# A minibinder against rare lipoprotein A

The binder covered a patch of rare lipoprotein A from Terriglobia made of two short strands, a glycine-rich loop and part of a helix. This surface offered backbone groups for hydrogen bonding and hydrophobic side chains for packing, with several arginines among them. All structures and outcomes described here were computed, and none was measured.

Target sequence: MEKLTAAHRTLPFETWVHVTNLTNDKTVDVRITDRGPFIDGRIIDLSHAAARAIDLIGPGVARVRLEVIQAPANAAAALFAVQVGVFRDRRNAERVRADMAARYGSARLVPRQGDPPMWRVLVGAESTQDGANQLSDRIVRESGEKSAFVVRLDS

Starting binder, 87 residues: SEEVVVSRMSLENLLEGYEGGESDRELIRLLRERPEDFRREIRRFFRRYRRLVKRYVRGGMSFEDFKKELEDLRRDLMRDIRRRLNQ

## Helix 3 and the binder's strand

Trial 1 introduced p.Val57Ala, and predicted binding was weaker. Val57, on binder helix 3, had rested against target Gly41, and the alanine variant could not be placed reliably. Glycine has no side chain, so valine's branches probably supplied the bulk for this contact.

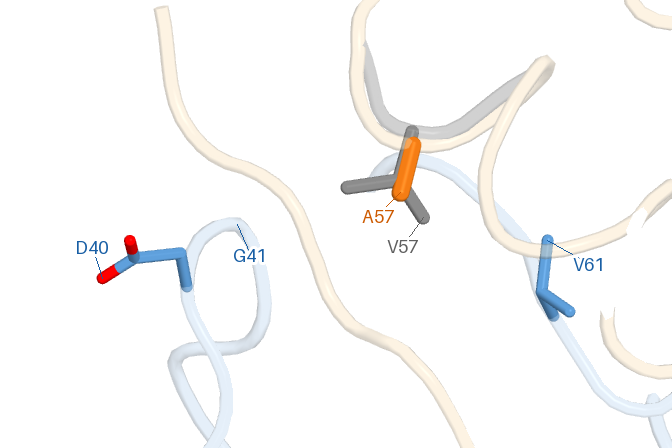
The p.Val57Ala site, with the old side chain gray, the new one orange, and target Asp40, Gly41 and Val61 blue. Here and below, any dashes link polar atoms that lie close in one sampled model; the text goes by what most predictions agree on, which may be fewer bonds.

In trial 2, p.Glu3Asp + p.Val4Ile + p.Met9Leu + p.Asn13Ser left predicted binding about the same. In the binder's strand, Asp3 and Ile4 formed backbone hydrogen bonds with target Val64 and Ile43, respectively. However, position 3 lost its salt bridge to target Arg63, and position 13 its hydrogen bond to target His48. Gains and losses may have cancelled, and the starting design was kept.

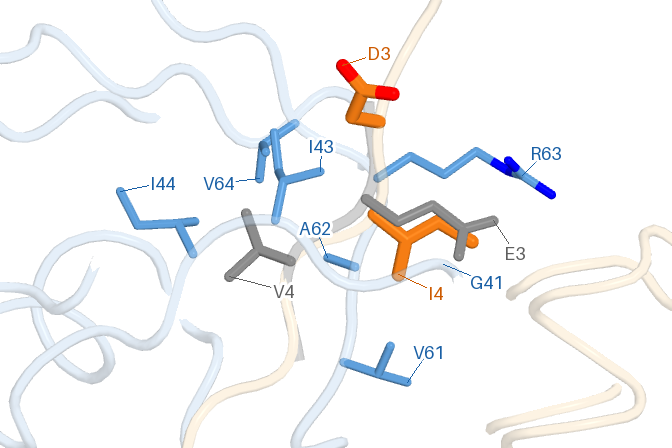
Mutations p.Val4Ile + p.Glu3Asp beside target Ile43, Ile44, Arg63 and Val64.

The modelled interaction got weaker in trial 3, with p.Val5Met + p.Glu16Lys + p.Tyr56Arg + p.Arg74Ile. No dependable complex emerged. Binder Glu16 had paired with target Arg52, and binder Tyr56 had lain against target Val61 and Arg63, so the new positive charges may have been repelled.

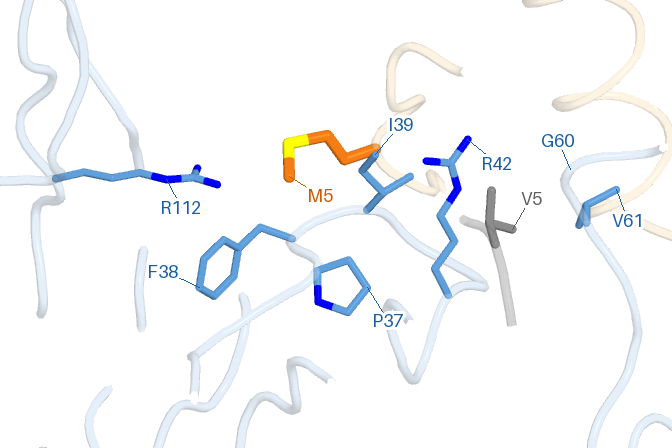
Mutation p.Val5Met, overlaid on the earlier pose, near target Pro37, Arg42 and Val61.

Trial 4, p.Glu16Leu + p.Tyr56Gln + p.Val57Met + p.Arg74Lys, was also predicted to bind worse than the starting design. Its placement was uncertain, but it lacked both the acid facing target Arg52 and the ring covering target Val61, either of which could have mattered.

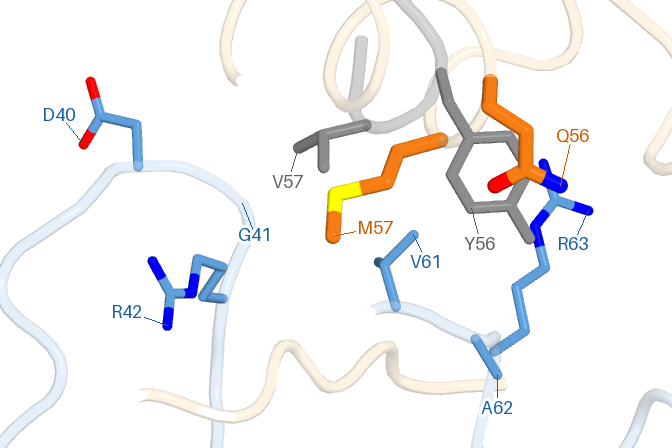
Mutations p.Val57Met + p.Tyr56Gln with target Gly41, Val61 and Arg63.

Trial 5 tested p.Glu3Met alone, with essentially no change in predicted binding. Binder Met3 gave up the salt bridge but still touched target Arg63, and it made a backbone hydrogen bond with target Ile43. Binder Ser7 also gained contact with target Asp45. The salt bridge therefore seemed replaceable, although the mutation was not carried forward.

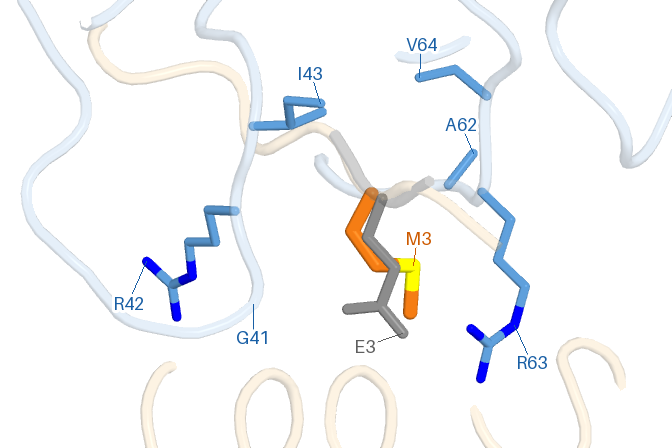
Mutation p.Glu3Met among target Ile43, Arg63 and Val64.

## The helices around the glycine-rich loop

With p.Glu16Asp + p.Tyr56Met + p.Phe66Gln + p.Leu70Ala, trial 6 gave weaker predicted binding. Binder Tyr56 and Phe66 had both contacted target Val61, and Phe66 also covered target Pro59. Removing both rings plausibly thinned this hydrophobic cover, though there was no trustworthy structure to confirm it.

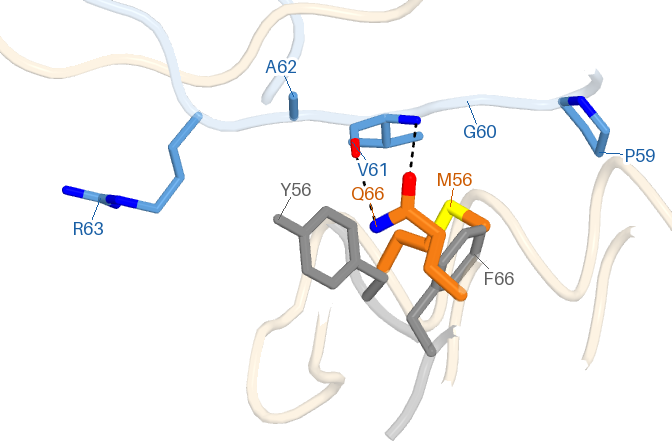
Mutations p.Tyr56Met + p.Phe66Gln facing target Pro59, Val61 and Arg63.

Trial 7 combined p.Ser7Lys + p.Tyr56Gln + p.Val57Asn + p.Phe66Asp, and the modelled interaction weakened. Three packing side chains became polar or charged, and lysine replaced a serine that had grazed target Arg42 and Asp45. The new contacts were unresolved, but burying aspartate against target Pro59 and Val61 would likely be costly.

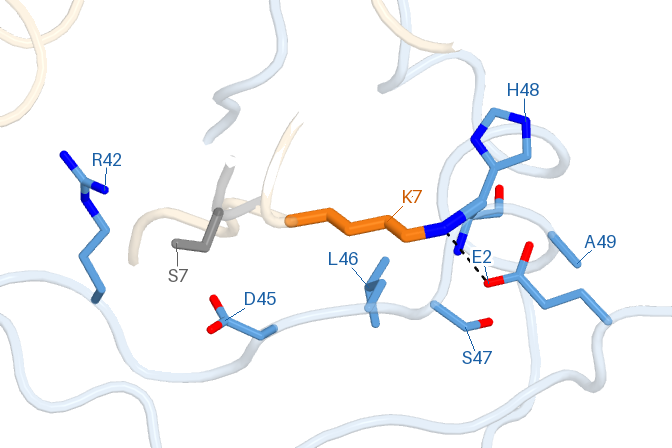
Mutation p.Ser7Lys near target Arg42, Asp45 and Leu46.

The trial 8 variant, p.Val4Ile + p.Val6Ile + p.Leu14Ile + p.Tyr49Asp, was predicted to bind worse. It found no well-defined position on the target. Binder Tyr49 had hydrogen-bonded to the backbone of target Pro59, which the much shorter aspartate probably could not do. The bulkier strand residues may also have contributed.

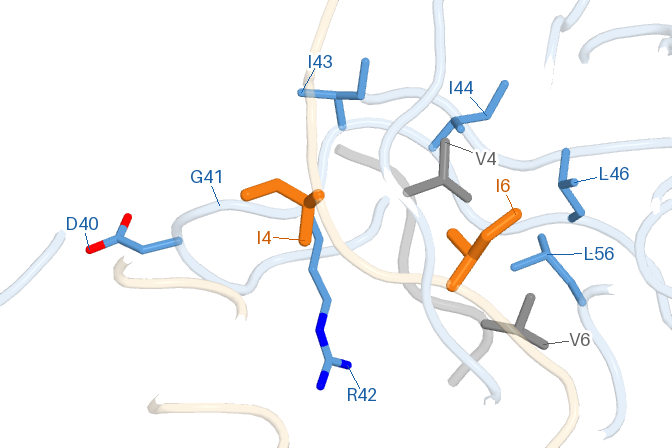
Mutations p.Val6Ile + p.Val4Ile, superimposed on the earlier pose, with target Ile44, Leu46 and Leu56.

Predicted binding held roughly level in trial 9, with p.Phe63Trp. On binder helix 4, tryptophan met target Thr23 and Pro59 just as phenylalanine had, suggesting room for a larger ring but little reward. The starting design remained the best design so far.

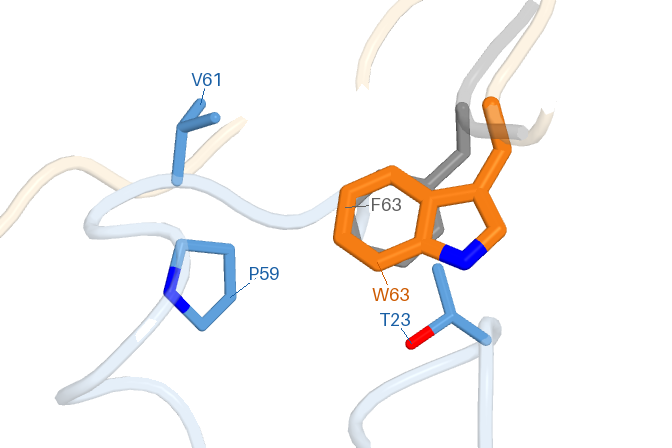
Mutation p.Phe63Trp beside target Thr23, Pro59 and Val61.

Trial 10 made p.Val4Leu + p.Asn13Tyr + p.Leu14Phe + p.Tyr56Met, which weakened predicted binding. Binder Val4 had sat against target Ile44 and Val64, and binder Asn13 had hydrogen-bonded to target His48. Larger residues may have crowded these sites, or the Tyr56 ring may have been missed; the model was too uncertain to say.

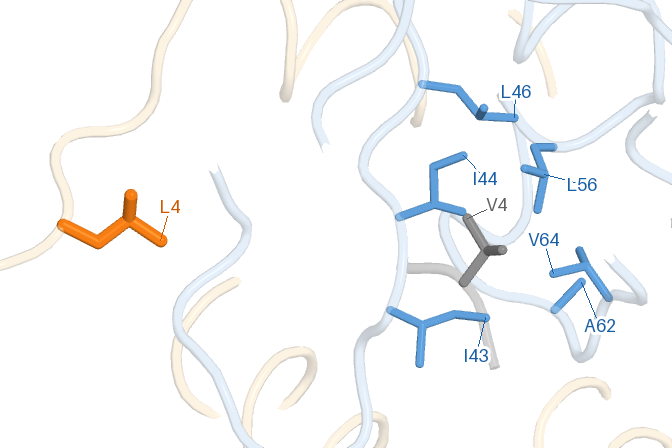
Mutation p.Val4Leu, placed on the earlier pose, near target Ile44, Leu46 and Val64.

In trial 11, p.Glu16Asp + p.Phe66Trp + p.Leu70Val + p.Arg74Leu gave a weaker modelled interaction, again without a reliable arrangement. Leucine could not reproduce the side-chain hydrogen bond from binder Arg74 to the backbone of target Gly58. The shorter acid may also have struggled to reach target Arg52, or the tryptophan to fit over target Pro59.

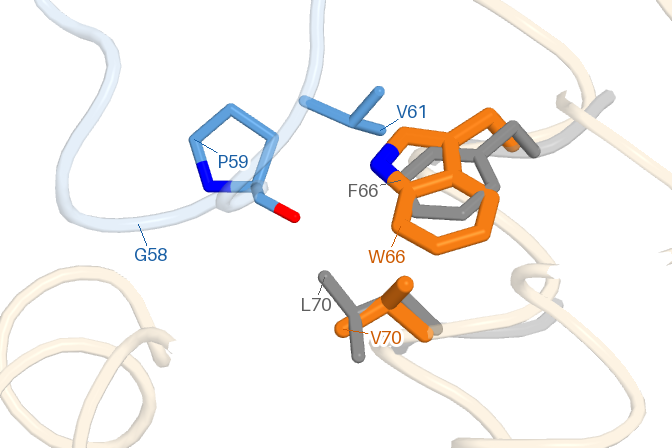
Mutations p.Phe66Trp + p.Leu70Val, overlaid on the earlier pose, with target Gly58, Pro59 and Val61.

## The strand, helix 1 and their neighbours

Trial 12 brought together p.Glu3Met + p.Val5Ala + p.Val6His + p.Phe63Trp and was predicted to bind far better. Binder Val5 had touched target Arg42 and Val61, whereas Ala5 tucked against target Leu46 and Val64 and made a backbone hydrogen bond with Ala62. Binder Val6 had contacted target Leu56. His6 instead lay against target Pro37, hydrogen-bonded to Arg42 and Asp45, and paired its backbone with Ile44 and Leu46.

Binder Met3 exchanged its target Arg63 contact for packing against Ile43 and a backbone bond with Val64. Binder Trp63 and Tyr56 both reached target Ala62, and Tyr56 bonded to the backbone of target Arg63. The strand appeared to have reseated between the target's strands, with a small residue facing hydrophobic groups and a polar one facing charges. Since Met3 and Trp63 had each been neutral alone, positions 5 and 6 were plausible contributors, but neither was isolated. All four mutations were carried forward.

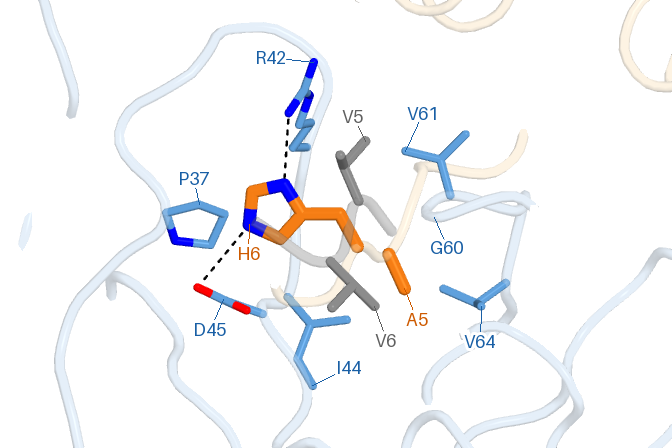
Mutations p.Val6His + p.Val5Ala among target Arg42, Ile44, Asp45 and Val64.

Trial 13 added p.Asn13Asp, and the modelled interaction got stronger. In the trial 12 design, Asn13 on binder helix 1 had contacted only target Ile57. Aspartate kept that contact, hydrogen-bonded to target His48 and made a backbone bond with target Gly58. Its negative charge probably suited the neighbourhood of target His48 and Arg52. Binder Ser7 and Met9 gained contacts while His6 and Tyr56 lost some, and this became the best design so far.

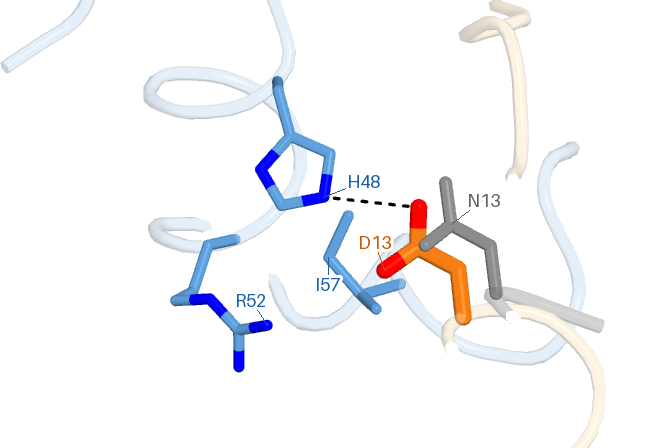
Mutation p.Asn13Asp with target His48, Arg52 and Ile57.

Against that design, trial 14, p.Leu14Ser + p.Glu16Asp + p.Val57Gly + p.Leu70Val, had far weaker predicted binding. Every mutated side chain shrank, and no convincing complex formed. Binder Val57 had covered target Gly41 and Arg42, and binder Leu70 target Pro59, so lost packing was a likely cause. Glycine may also have loosened helix 3.

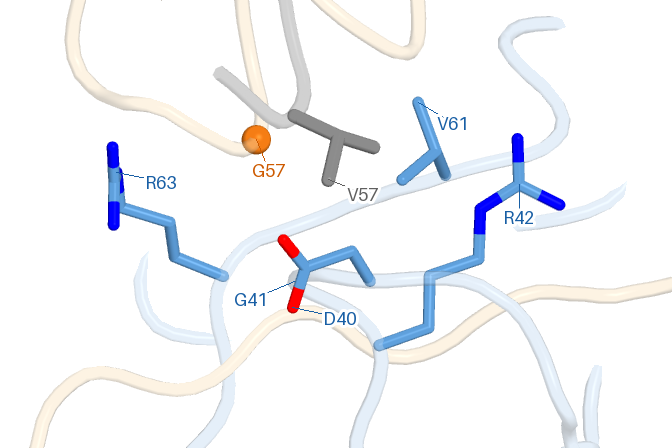
Mutation p.Val57Gly near target Gly41, Arg42 and Val61.

Trial 15, p.Ser7Arg + p.Met9Ile + p.Glu16Arg + p.Tyr56Asn, was predicted to bind much worse than the best design so far. Binder Ser7 had bonded to the backbones of target Leu46 and Gly60, and binder Met9 had rested on target Ile57 and Gly60. The variant's position was unclear, but arginine may have crowded the serine's site and, at binder position 16, repelled target Arg52. The Tyr56 ring was also gone.

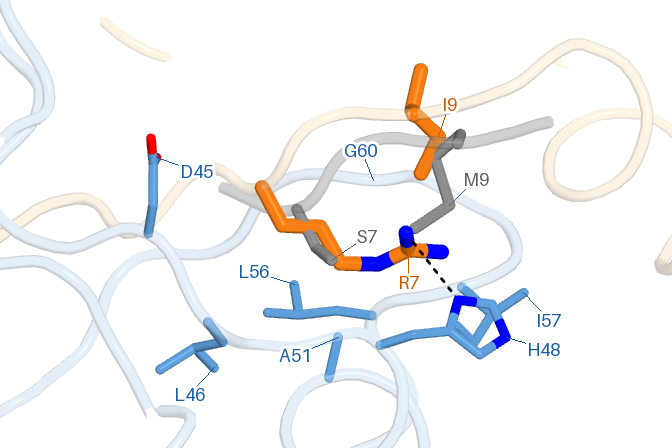
Mutations p.Ser7Arg + p.Met9Ile beside target Leu46, Ile57 and Gly60.

## The whole interface

The best design overall came from trial 13 and carried p.Glu3Met + p.Val5Ala + p.Val6His + p.Asn13Asp + p.Phe63Trp. It was predicted to bind far better than the start, with a confidently modelled interface.

Final binder: SEMVAHSRMSLEDLLEGYEGGESDRELIRLLRERPEDFRREIRRFFRRYRRLVKRYVRGGMSWEDFKKELEDLRRDLMRDIRRRLNQ

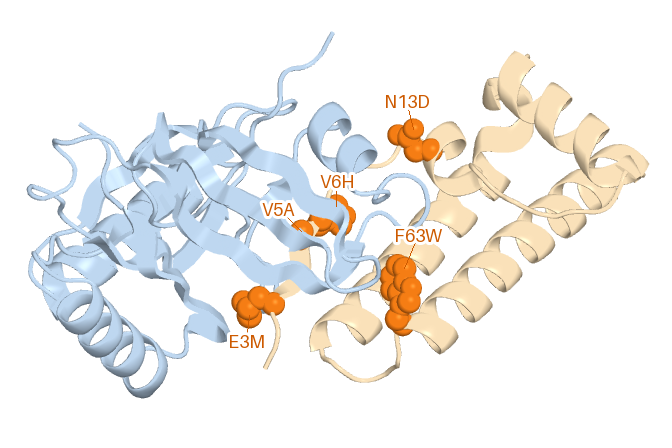
The final complex, with the target pale blue, the binder pale orange and side chains that differ from the start as orange spheres.

The predictions favored backbone pairing from binder positions 3 to 7, with a small side chain at 5 and a hydrogen-bonding histidine at 6, although these two were tested only within one combination. They also favored an acid at 13 beside target His48, and keeping glutamate at 16 opposite target Arg52. Binder position 3 accepted glutamate or methionine, and position 63 phenylalanine or tryptophan.

On the binder's helices, the favored pattern kept aromatic rings at 49, 56 and 66 around target Pro59 and Val61, and valine at 57 against target Gly41. The predictions argued against shrinking Val57, replacing those rings with smaller polar groups, or placing positive charges near the target's arginines. Of these cautions, only the first rested on a single mutation; the others were inferred from combinations.